# Fitting a nanobody to a charged helical face of Cwc22

A surface crowded with charged and polar side chains poses a chemical problem: water already serves it well. A binder has to replace the hydrogen bonds it displaces while finding enough nonpolar surface to cover. The site here, a mostly helical face on the MIF4G domain of the pre-mRNA-splicing factor Cwc22 from Neurospora crassa, was of this kind, with aromatic and aliphatic groups scattered among acids, bases and amides.

Target sequence: KKSVNGLVNKVNTANIKFVVPELFGENLIRGRGLFCQSLLKAQHASLPFTPIYACLAAICNTKLPQVGELLVKRLVLRFRKAFKRNDKAVCLSSTMFIAHLVNNQVVHEMIAAQILLLLLAKPTDDSVEIAVGLMREVGLFLEEMSPAIAHAVFDQFRNILHEADIDRRTQYMIEVLFQVRKDK

Starting nanobody sequence: QVQLQESGGGLVQPGGSLRLSCAASGFTSDIGYLSWVRQAPGEGREWVSDISLSSGRTFYADSVKGRFTIARDNVKNTLYLLMDSLKSDDTAVYYCARGNLRNIEGPDNYDHWGQGTQVTVSS

In silico complex, binder last:
Amino acid sequence: KKSVNGLVNKVNTANIKFVVPELFGENLIRGRGLFCQSLLKAQHASLPFTPIYACLAAICNTKLPQVGELLVKRLVLRFRKAFKRNDKAVCLSSTMFIAHLVNNQVVHEMIAAQILLLLLAKPTDDSVEIAVGLMREVGLFLEEMSPAIAHAVFDQFRNILHEADIDRRTQYMIEVLFQVRKDK
Amino acid sequence: QVQLQESGGGLVQPGGSLRLSCAASGFTSDIGYLSWVRQAPGEGREWVSDISLSSGRTFYADSVKGRFTIARDNVKNTLYLLMDSLKSDDTAVYYCARGNLRNIEGPDNYDHWGQGTQVTVSS
Repeated sequence: KKSVNGLVNKVNTANIKFVVPELFGENLIRGRGLFCQSLLKAQHASLPFTPIYACLAAICNTKLPQVGELLVKRLVLRFRKAFKRNDKAVCLSSTMFIAHLVNNQVVHEMIAAQILLLLLAKPTDDSVEIAVGLMREVGLFLEEMSPAIAHAVFDQFRNILHEADIDRRTQYMIEVLFQVRKDK
Repeated sequence: QVQLQESGGGLVQPGGSLRLSCAASGFTSDIGYLSWVRQAPGEGREWVSDISLSSGRTFYADSVKGRFTIARDNVKNTLYLLMDSLKSDDTAVYYCARGNLRNIEGPDNYDHWGQGTQVTVSS
């Protein structure tokens, strides 16, 4: 009921180990829709806490795969709708959550590769910014787990630097991404 | 270590032309950008132009578009600013600077500066 929403809203690094048992005291299989709704709302409202929300989802997913499956499905749909209607804020928030779900191995890294391909196929200032943000969050994981994919993504960013019609700010976002890669 | 040193400033009449040079050395990377930034007496710093080190792509402030051209000679490691159709409003100290990729939108958005060269447009 309201307990699930309250637990999601209070979770932090210090208390997550206590929130998890209380959360499993709720019927999460029946309440997985409410749980996912609460996570999505909390994450969109507070993007810097995305790693904590992804960690909570990952812990729940280890015992209840239906929870992780529903969350990923809703995030992908949210991203697809936002991309179609050019809602940059929702594209940024949804891809950030997906990145951390990949980092916590709730979903395979191929989803991040597919989103990056979509964003960079017809590059615009907005699609490049969303792709840079996603790559900043998931890039280390991709380099470690699928280095051929990571190389292909960076090659596409390099092509965009030379060929795409992007503005000054967007140009430098890509250059920052290369510097971050060099620095690790 | 990065070192930047400007030259080519001077006194010029309105409508005149001037070419600024920036000797640039100590770069360890082919990513980033170099900028011309100017400061008129009693005013803050005003961005003038950029050139990307990786792509060669150039950008200009609206106040100088069509009049100024930024260029780089990679062999000599020299940055140029060709200024045409100069106006009294262009009077300033012109600085060559390297962009800080770790803080591109913050107050320390340049990590290296030259000492500046004075340009005075006066009849």

All the structures and binding effects described here were computed, and none was measured. Residues are numbered sequentially along each chain, without an antibody numbering scheme. The nanobody ends at 123, so every higher number belongs to the target.

In the starting model, the nanobody's CDR1 loop lay against target Phe178, Gln179 and Lys182. CDR2 supplied a salt bridge to Arg168 and hydrogen bonds to Gln171 and Glu175, while CDR3 covered Tyr172 and Val176 and reached Asp183. A script chose the substitutions, and each variant was made from and compared with the best design so far, called the template.

## The target's loop and the nanobody's CDR3

Methionine in place of Arg57, in CDR2, ranked lower and was dropped. The arginine had formed hydrogen bonds with target Gln171 and with the backbone of Ala164, in a loop between helices. Methionine is also long and flexible, but its side chain cannot donate those bonds. Their loss is a plausible cause, although the variant could not be placed reliably on the target.

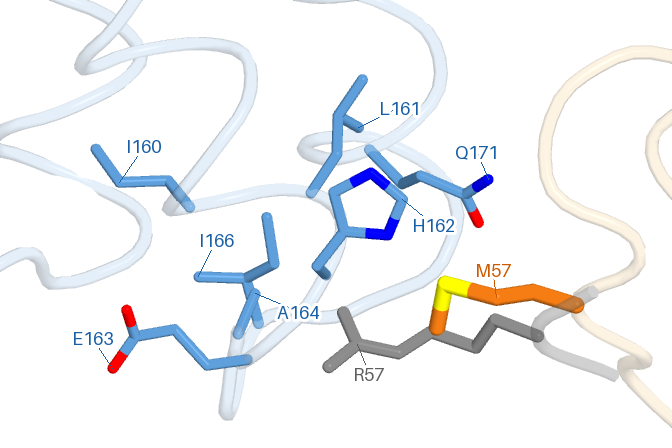
Methionine (orange) in place of Arg57 (gray), with target residues in blue, including Ala164, Ile166 and Gln171. Each close-up shows one of several predicted models, with close polar atoms joined by dashes; a bond that most other predictions lack is treated as absent in the text.

Aspartate in place of Asn103, in CDR3, had a slightly positive predicted effect, and this variant became the template. Neither residue kept a consistent contact with the target. The substitution added negative charge with little change in shape, but the contacts did not explain the gain.

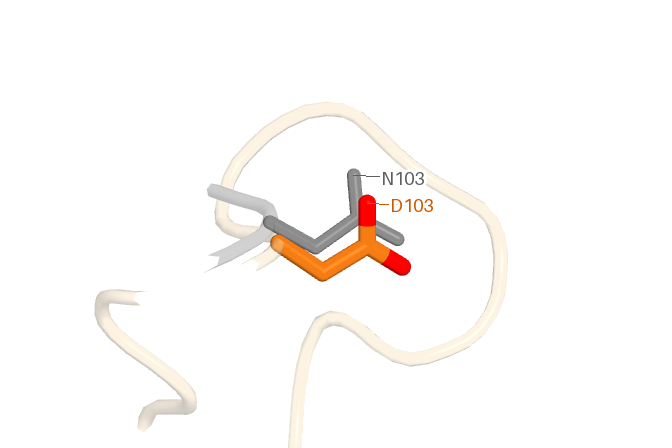
Aspartate in place of Asn103, with no target residue near enough to draw.

## The surface around target Leu161 and Phe178

Phenylalanine in place of Ile31, in CDR1, ranked about level with the template and was not kept. Isoleucine had rested against target Phe178 and Gln179, whereas the ring lay between Leu161 and Phe178. Nanobody Thr28 and Ser29 gained hydrogen bonds to Lys182 and Gln179, respectively, but Ser55 lost its contact with Leu161. The gains and losses may have cancelled.

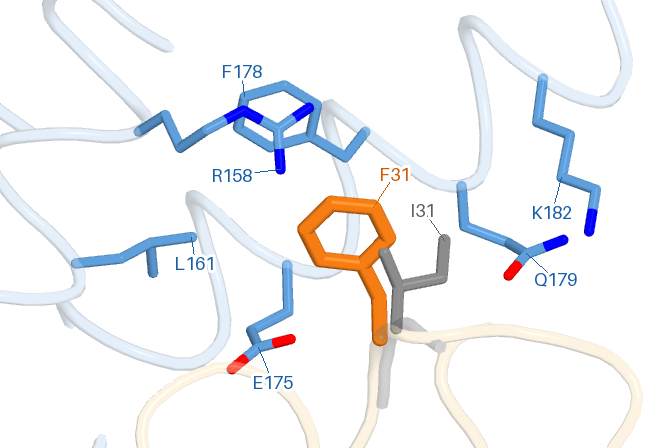
Phenylalanine in place of Ile31, with target residues including Leu161, Phe178, Gln179 and Lys182.

Valine in place of Ser55, in CDR2, made little predicted difference, so serine stayed. Both side chains touched target Leu161 and His162, but valine had no hydroxyl to continue the hydrogen bond to Gln171. A salt bridge from nanobody Glu105 to Arg169 also disappeared. Neither polar link seemed essential in this template.

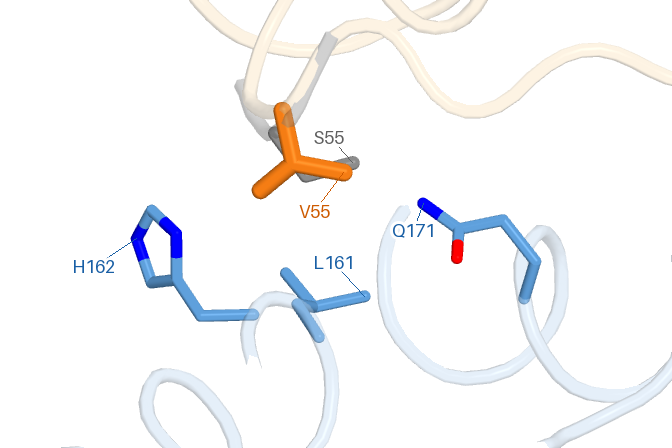
Valine in place of Ser55, beside target Leu161, His162 and Gln171.

## Around target Tyr172

Isoleucine in place of Tyr33, together with asparagine in place of Gly106, ranked slightly higher, and both were carried forward. In CDR1, Ile33 kept the tyrosine's contact with target Tyr172 and added one with Glu175. In CDR3, Asn106 made a backbone hydrogen bond to Tyr172, where glycine had lacked a lasting partner.

Other nanobody contacts shifted too. Asn100 gained a backbone hydrogen bond to Tyr172 and Leu101 settled against it, while Asp50 lost its hold on that residue and Ser55 lost its bond to Gln171. The target's tyrosine appeared to have passed from CDR2 toward CDR3, though neither substitution could be credited alone.

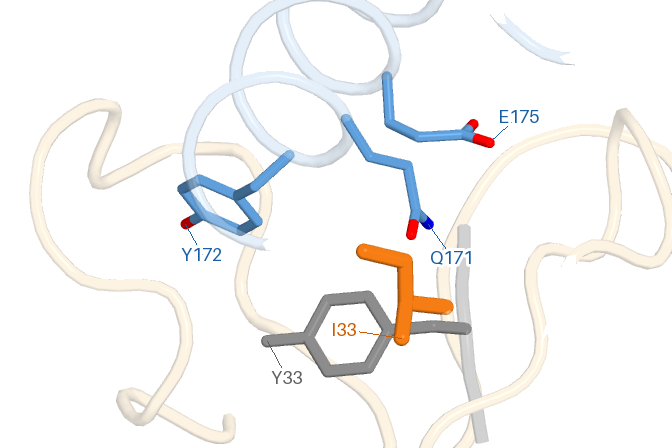
Isoleucine in place of Tyr33, with target Gln171, Tyr172 and Glu175.

Aspartate in place of Asn106 left the ranking essentially unchanged, and the template kept asparagine. The hydrogen bond to target Tyr172 survived, as is reasonable for a bond made through the backbone. Elsewhere, nanobody Arg57 reached the His162 backbone and Ile104 met Met173, while Ile31 lost contact with Phe178 and Gln179.

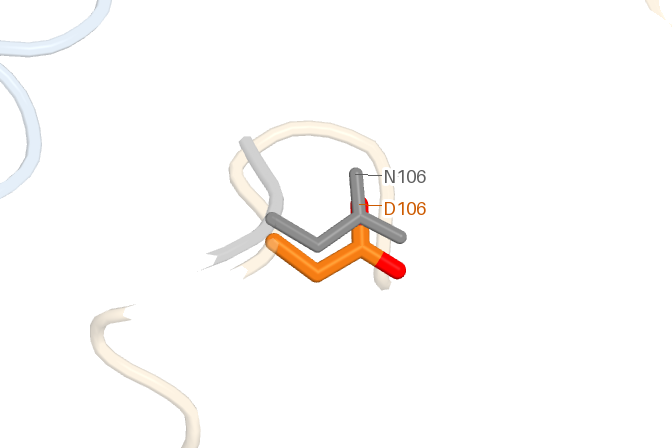
Aspartate in place of Asn106, with no target residue within drawing distance.

## The flanks at target Lys182 and His162

With glutamine in place of Asp30, in CDR1, the predicted effect was neutral and the template stood. Aspartate had formed a salt bridge with target Lys182, and glutamine found no regular partner. Among other shifts, nanobody Ser29 moved against Lys182 and Ser52 bonded to Gln171, while Gly32 lost its bond to Glu175. The new contacts may have compensated, or the bridge may have been worth little, as is common when water competes for the charges.

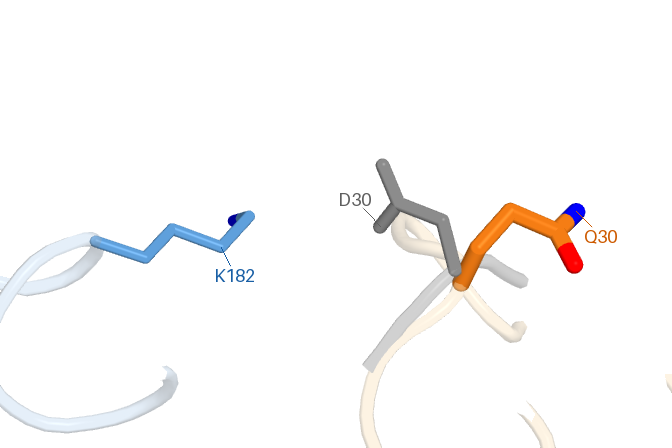
Glutamine in place of Asp30, shown with target Lys182.

A variant with threonine in place of Ser55 and asparagine in place of Asp103 ranked lower and was set aside. In the template, Ser55 lay against target Leu161 and His162, and Asp103 had by now acquired a backbone hydrogen bond to Tyr172. The variant's placement was too uncertain to read new contacts from. Undoing the earlier gain at 103 may have contributed, but this pair could not separate the two effects.

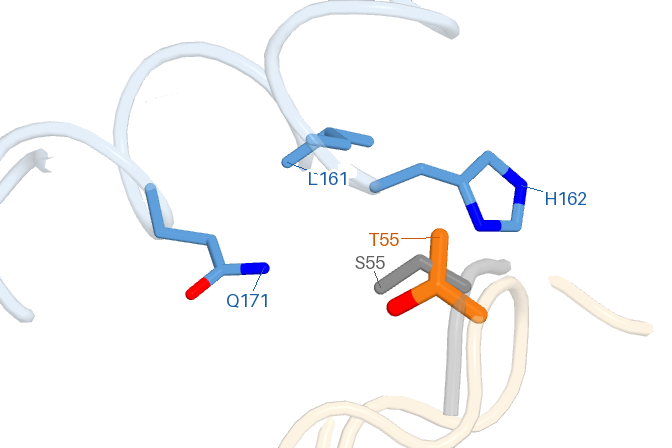
Threonine in place of Ser55, with target Leu161, His162 and Gln171.

Phenylalanine in place of Ile31, tried now on the template carrying Ile33 and Asn106, ranked higher and was adopted. The ring touched the same target residues as the isoleucine: Phe178, Gln179 and Lys182. Nanobody Ser29 gained a hydrogen bond to Lys182, Arg57 gained one to the His162 backbone, and Arg102 came against Gln179.

A broad aromatic face can cover another ring and the methylene groups of glutamine and lysine more fully than isoleucine can. Yet the same substitution had been neutral earlier, when the ring lay toward Leu161. Its value therefore seemed to depend on how the surrounding loops positioned it.

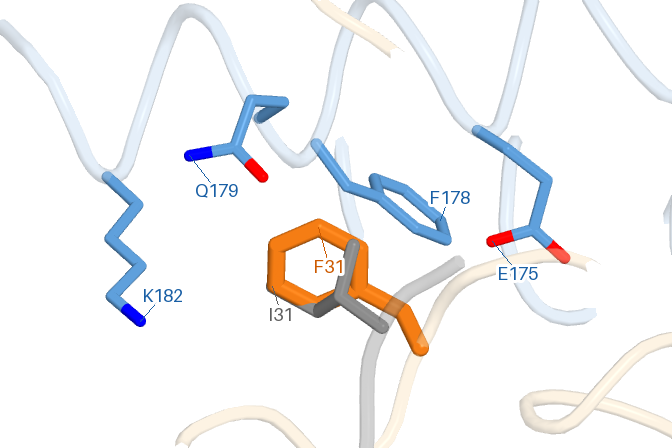
Phenylalanine in place of Ile31, among target Glu175, Phe178, Gln179 and Lys182.

## Around target Arg168

Tryptophan in place of Asp108, in CDR3, had a negative predicted effect and was discarded. The aspartate had made a salt bridge with target Arg168, and the indole instead lay against Arg168 and Arg169. CDR1's hydrogen bonds were also rearranged, and Phe31 lost touch with Gln179. Aromatic rings often pair well with arginine, but here that contact apparently could not replace an opposite charge.

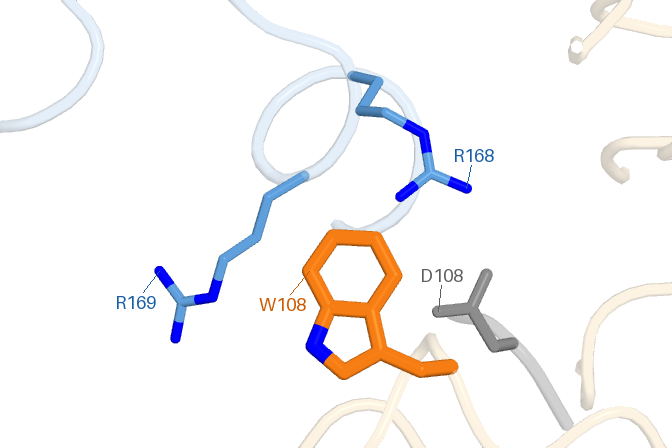
Tryptophan in place of Asp108, next to target Arg168 and Arg169.

Tryptophan in place of Asp50, in CDR2, ranked far lower, so the aspartate remained. Asp50 had both nestled against target Arg168 and formed a salt bridge with it. No dependable binding arrangement emerged for the variant. Removing the charge while adding so much bulk probably disrupted the fit around the arginine.

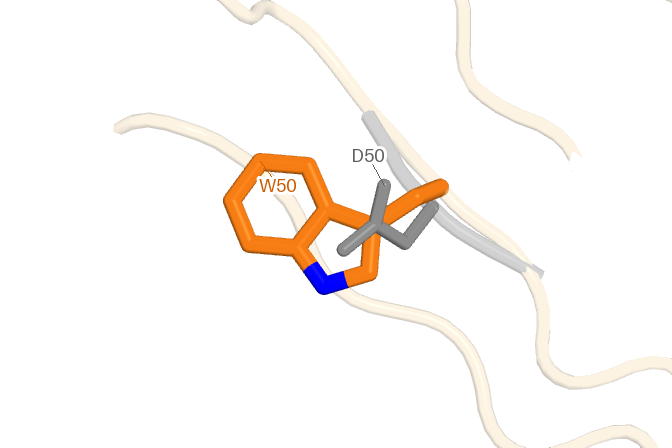
Tryptophan in place of Asp50, with the old nanobody laid onto the new pose and no target residue close enough to draw.

Aspartate in place of Thr28, combined with tyrosine in place of Phe59, ranked about the same, and neither was kept. In CDR2, Tyr59 preserved the ring's contacts with target Asp167, Arg168 and Gln171 and added hydrogen bonds to the backbone of Ile166 and Asp167. In CDR1, Asp28 lost threonine's hydrogen bond to Lys182 without forming a salt bridge, and Ser29 let go of that lysine too. A gain in one loop may have offset a loss in the other.

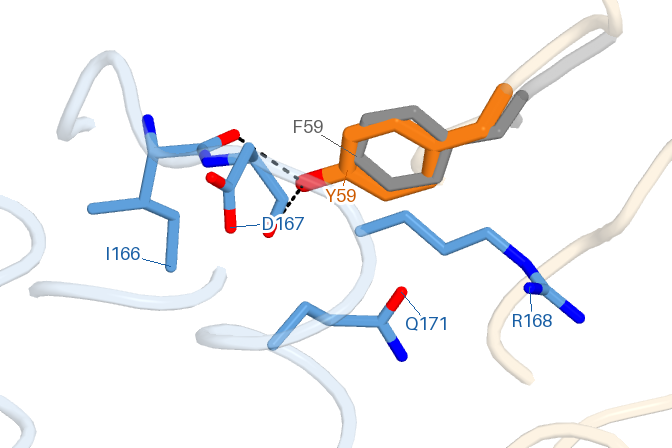
Tyrosine in place of Phe59, with target Ile166, Asp167, Arg168 and Gln171.

## CDR3 beside target Val176

Proline in place of Ile104 ranked slightly higher and entered the template. The isoleucine, which at this stage leaned on target Arg136, gave way to a residue that only grazed Tyr172 and Val176. Those contacts did little to explain the result. Proline restricts backbone motion, so it may have favored a CDR3 shape suited to the site.

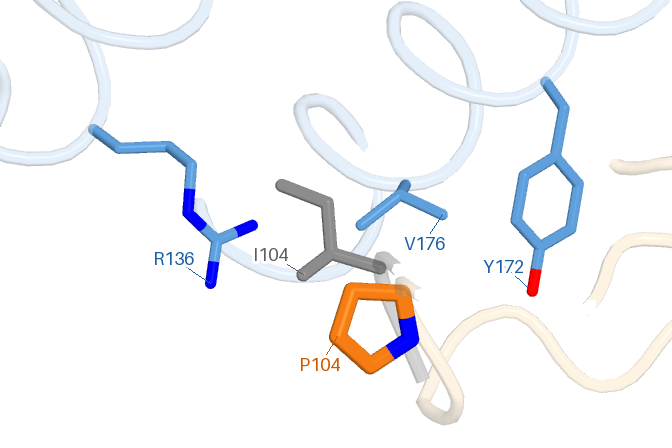
Proline in place of Ile104, with target Arg136, Tyr172 and Val176.

## CDR1 and CDR2 across the helical face

The predicted effect of leucine in place of Phe31 was negative, and phenylalanine stayed. Leucine still reached target Phe178 and Lys182 but no longer met Gln179. Despite some new contacts elsewhere, the hydrogen bonds from nanobody Thr28 and Ser29 to Lys182 were lost, as was the one from the Gly32 backbone to Glu175. This suggested that the ring helped seat the surrounding stretch of CDR1.

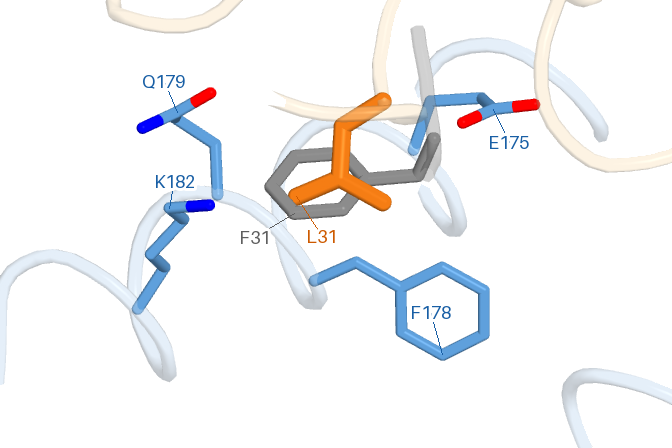
Leucine in place of Phe31, with target Glu175, Phe178, Gln179 and Lys182.

Pairing leucine in place of Phe31 with threonine in place of Ser55 also ranked lower, leaving the template unchanged. Of the ring's partners on the target, Leu31 retained only Phe178. Thr55 stayed against Leu161 and His162 but lacked the backbone hydrogen bond that serine now made to His162. The same CDR1 hydrogen bonds vanished as with leucine alone.

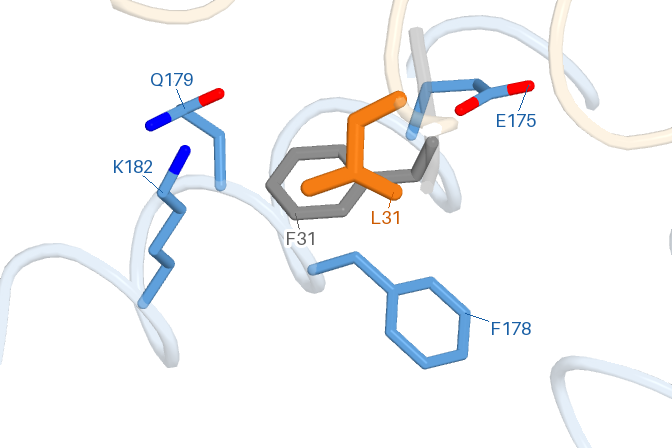
Leucine in place of Phe31 in the paired variant, with target Glu175, Phe178, Gln179 and Lys182.

Alanine in place of Gly32 ranked lower and was not retained. Glycine's backbone had hydrogen bonded to target Glu175, whereas alanine made only a glancing contact. The Thr28 and Ser29 bonds to Lys182 and the Phe31 contact with Gln179 went too, although CDR2 gained hydrogen bonds. Glycine allows close approaches and unusual backbone angles, and even a methyl group may have interfered with either.

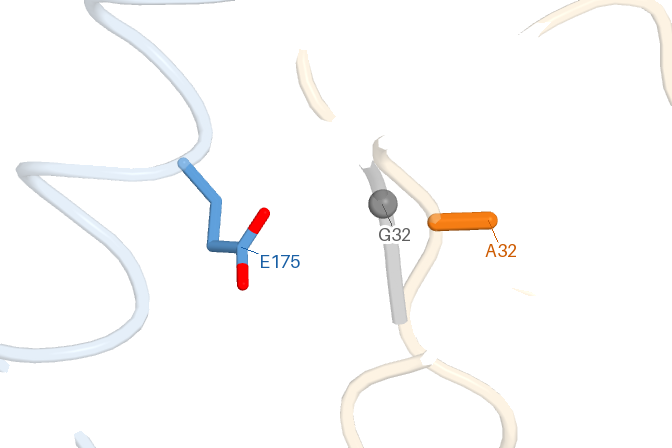
Alanine in place of Gly32, beside target Glu175.

Lysine in place of Ile33 had a slightly negative predicted effect, so isoleucine was kept. Isoleucine had touched target Tyr172 and Glu175. Lysine held on to Tyr172 but brought its positive charge close to Arg168, without forming a salt bridge to Glu175, and CDR1 lost contacts with Lys182. Repulsion was a likely cost, perhaps softened by lysine's hydrocarbon stem and by new hydrogen bonds elsewhere to Gln171 and Gln179.

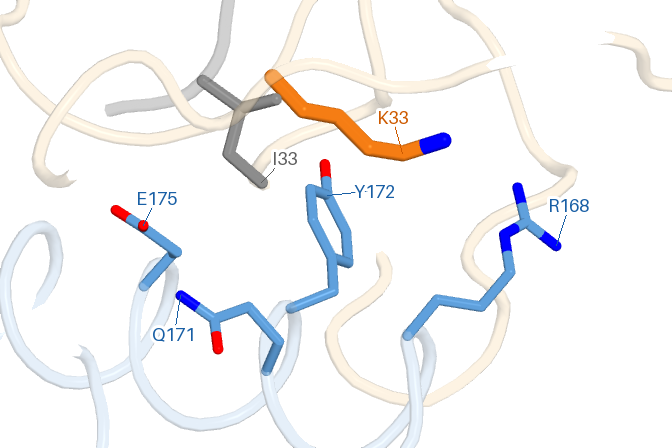
Lysine in place of Ile33, with target Arg168, Gln171, Tyr172 and Glu175.

Threonine in place of Ser55, on its own, ranked far lower and was rejected. It remained against target Leu161 and His162 but lost the backbone hydrogen bond to His162. The changes spread: nanobody Thr28 and Ser29 released Lys182, Phe31 left Gln179, and CDR3 picked up contacts with Arg136.

The added methyl group may have shifted the whole nanobody. Branching alone was not a sufficient explanation, however, since valine had been tolerated in an earlier template that lacked this backbone bond. The penalty had also been smaller alongside Leu31, so context evidently mattered.

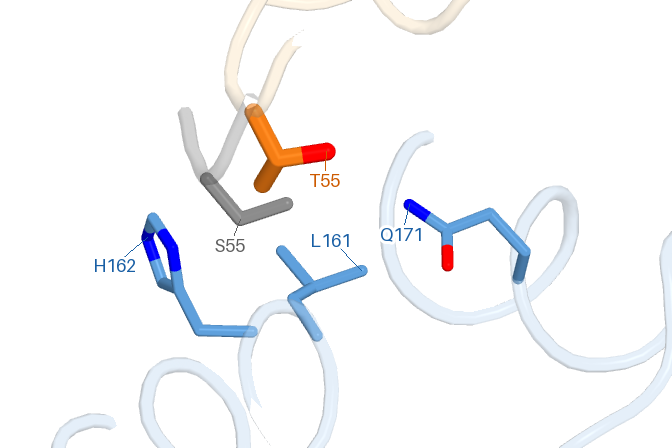
Threonine in place of Ser55 as a single substitution, with target Leu161, His162 and Gln171.

With threonine in place of Ile33, the variant ranked far lower and the template again stood. Isoleucine's contacts with target Tyr172 and Glu175 gave way to a model too uncertain to interpret. Tyrosine, isoleucine and lysine had all offered Tyr172 a sizeable nonpolar surface, and the short, polar threonine may have offered too little.

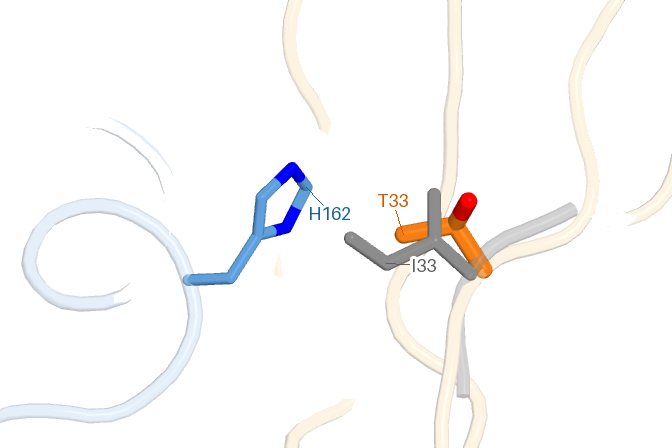
Threonine in place of Ile33, with the old nanobody laid onto the new pose and target His162 drawn.

## The whole interface

The best design overall carried phenylalanine in place of Ile31, isoleucine in place of Tyr33, aspartate in place of Asn103, proline in place of Ile104 and asparagine in place of Gly106. It ranked far higher than the start, and its interface was predicted with moderate confidence.

Final nanobody sequence: QVQLQESGGGLVQPGGSLRLSCAASGFTSDFGILSWVRQAPGEGREWVSDISLSSGRTFYADSVKGRFTIARDNVKNTLYLLMDSLKSDDTAVYYCARGNLRDPENPDNYDHWGQGTQVTVSS

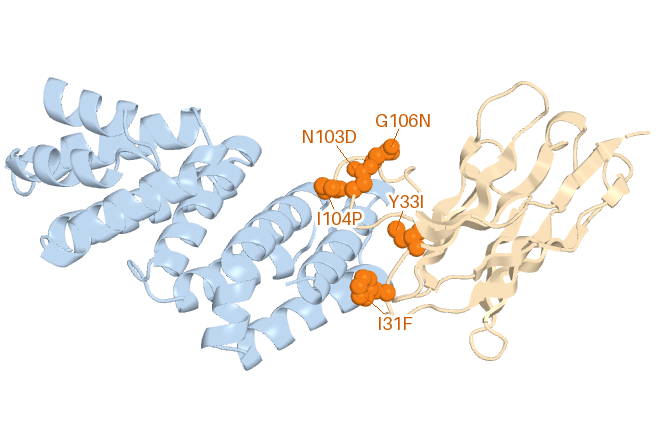
The whole final complex, with the target in pale blue, the nanobody in pale orange and the side chains that differ from the start as orange spheres.

The predictions favored a binder that met target Arg168 with acidic side chains at nanobody positions 50 and 108, flanked by the rings of Trp47 and Phe59. Target Tyr172 was best served by nonpolar contact from Ile33, Leu101 and Pro107 and by backbone hydrogen bonds from positions 100, 103 and 106, with proline slightly preferred at 104. Target Glu175 took hydrogen bonds from small residues: the Gly32 backbone, Ser52 and Ser54.

Around that center, the models favored an aromatic ring at 31 against target Phe178, Gln179 and Lys182, serine at 55 beside His162, and arginine at 57 to bond with the backbone of the target's loop. Nanobody Arg102 paired with Asp183, though it was never varied. Positions 30 and 106 tolerated similar polar residues.

The predictions argued against replacing either acid at Arg168 with a bulky ring, enlarging Gly32, or using leucine at 31, lysine or threonine at 33, threonine at 55 or methionine at 57. They also favored judging each side chain in its current surroundings, since the same phenylalanine was neutral in one template and helpful in another.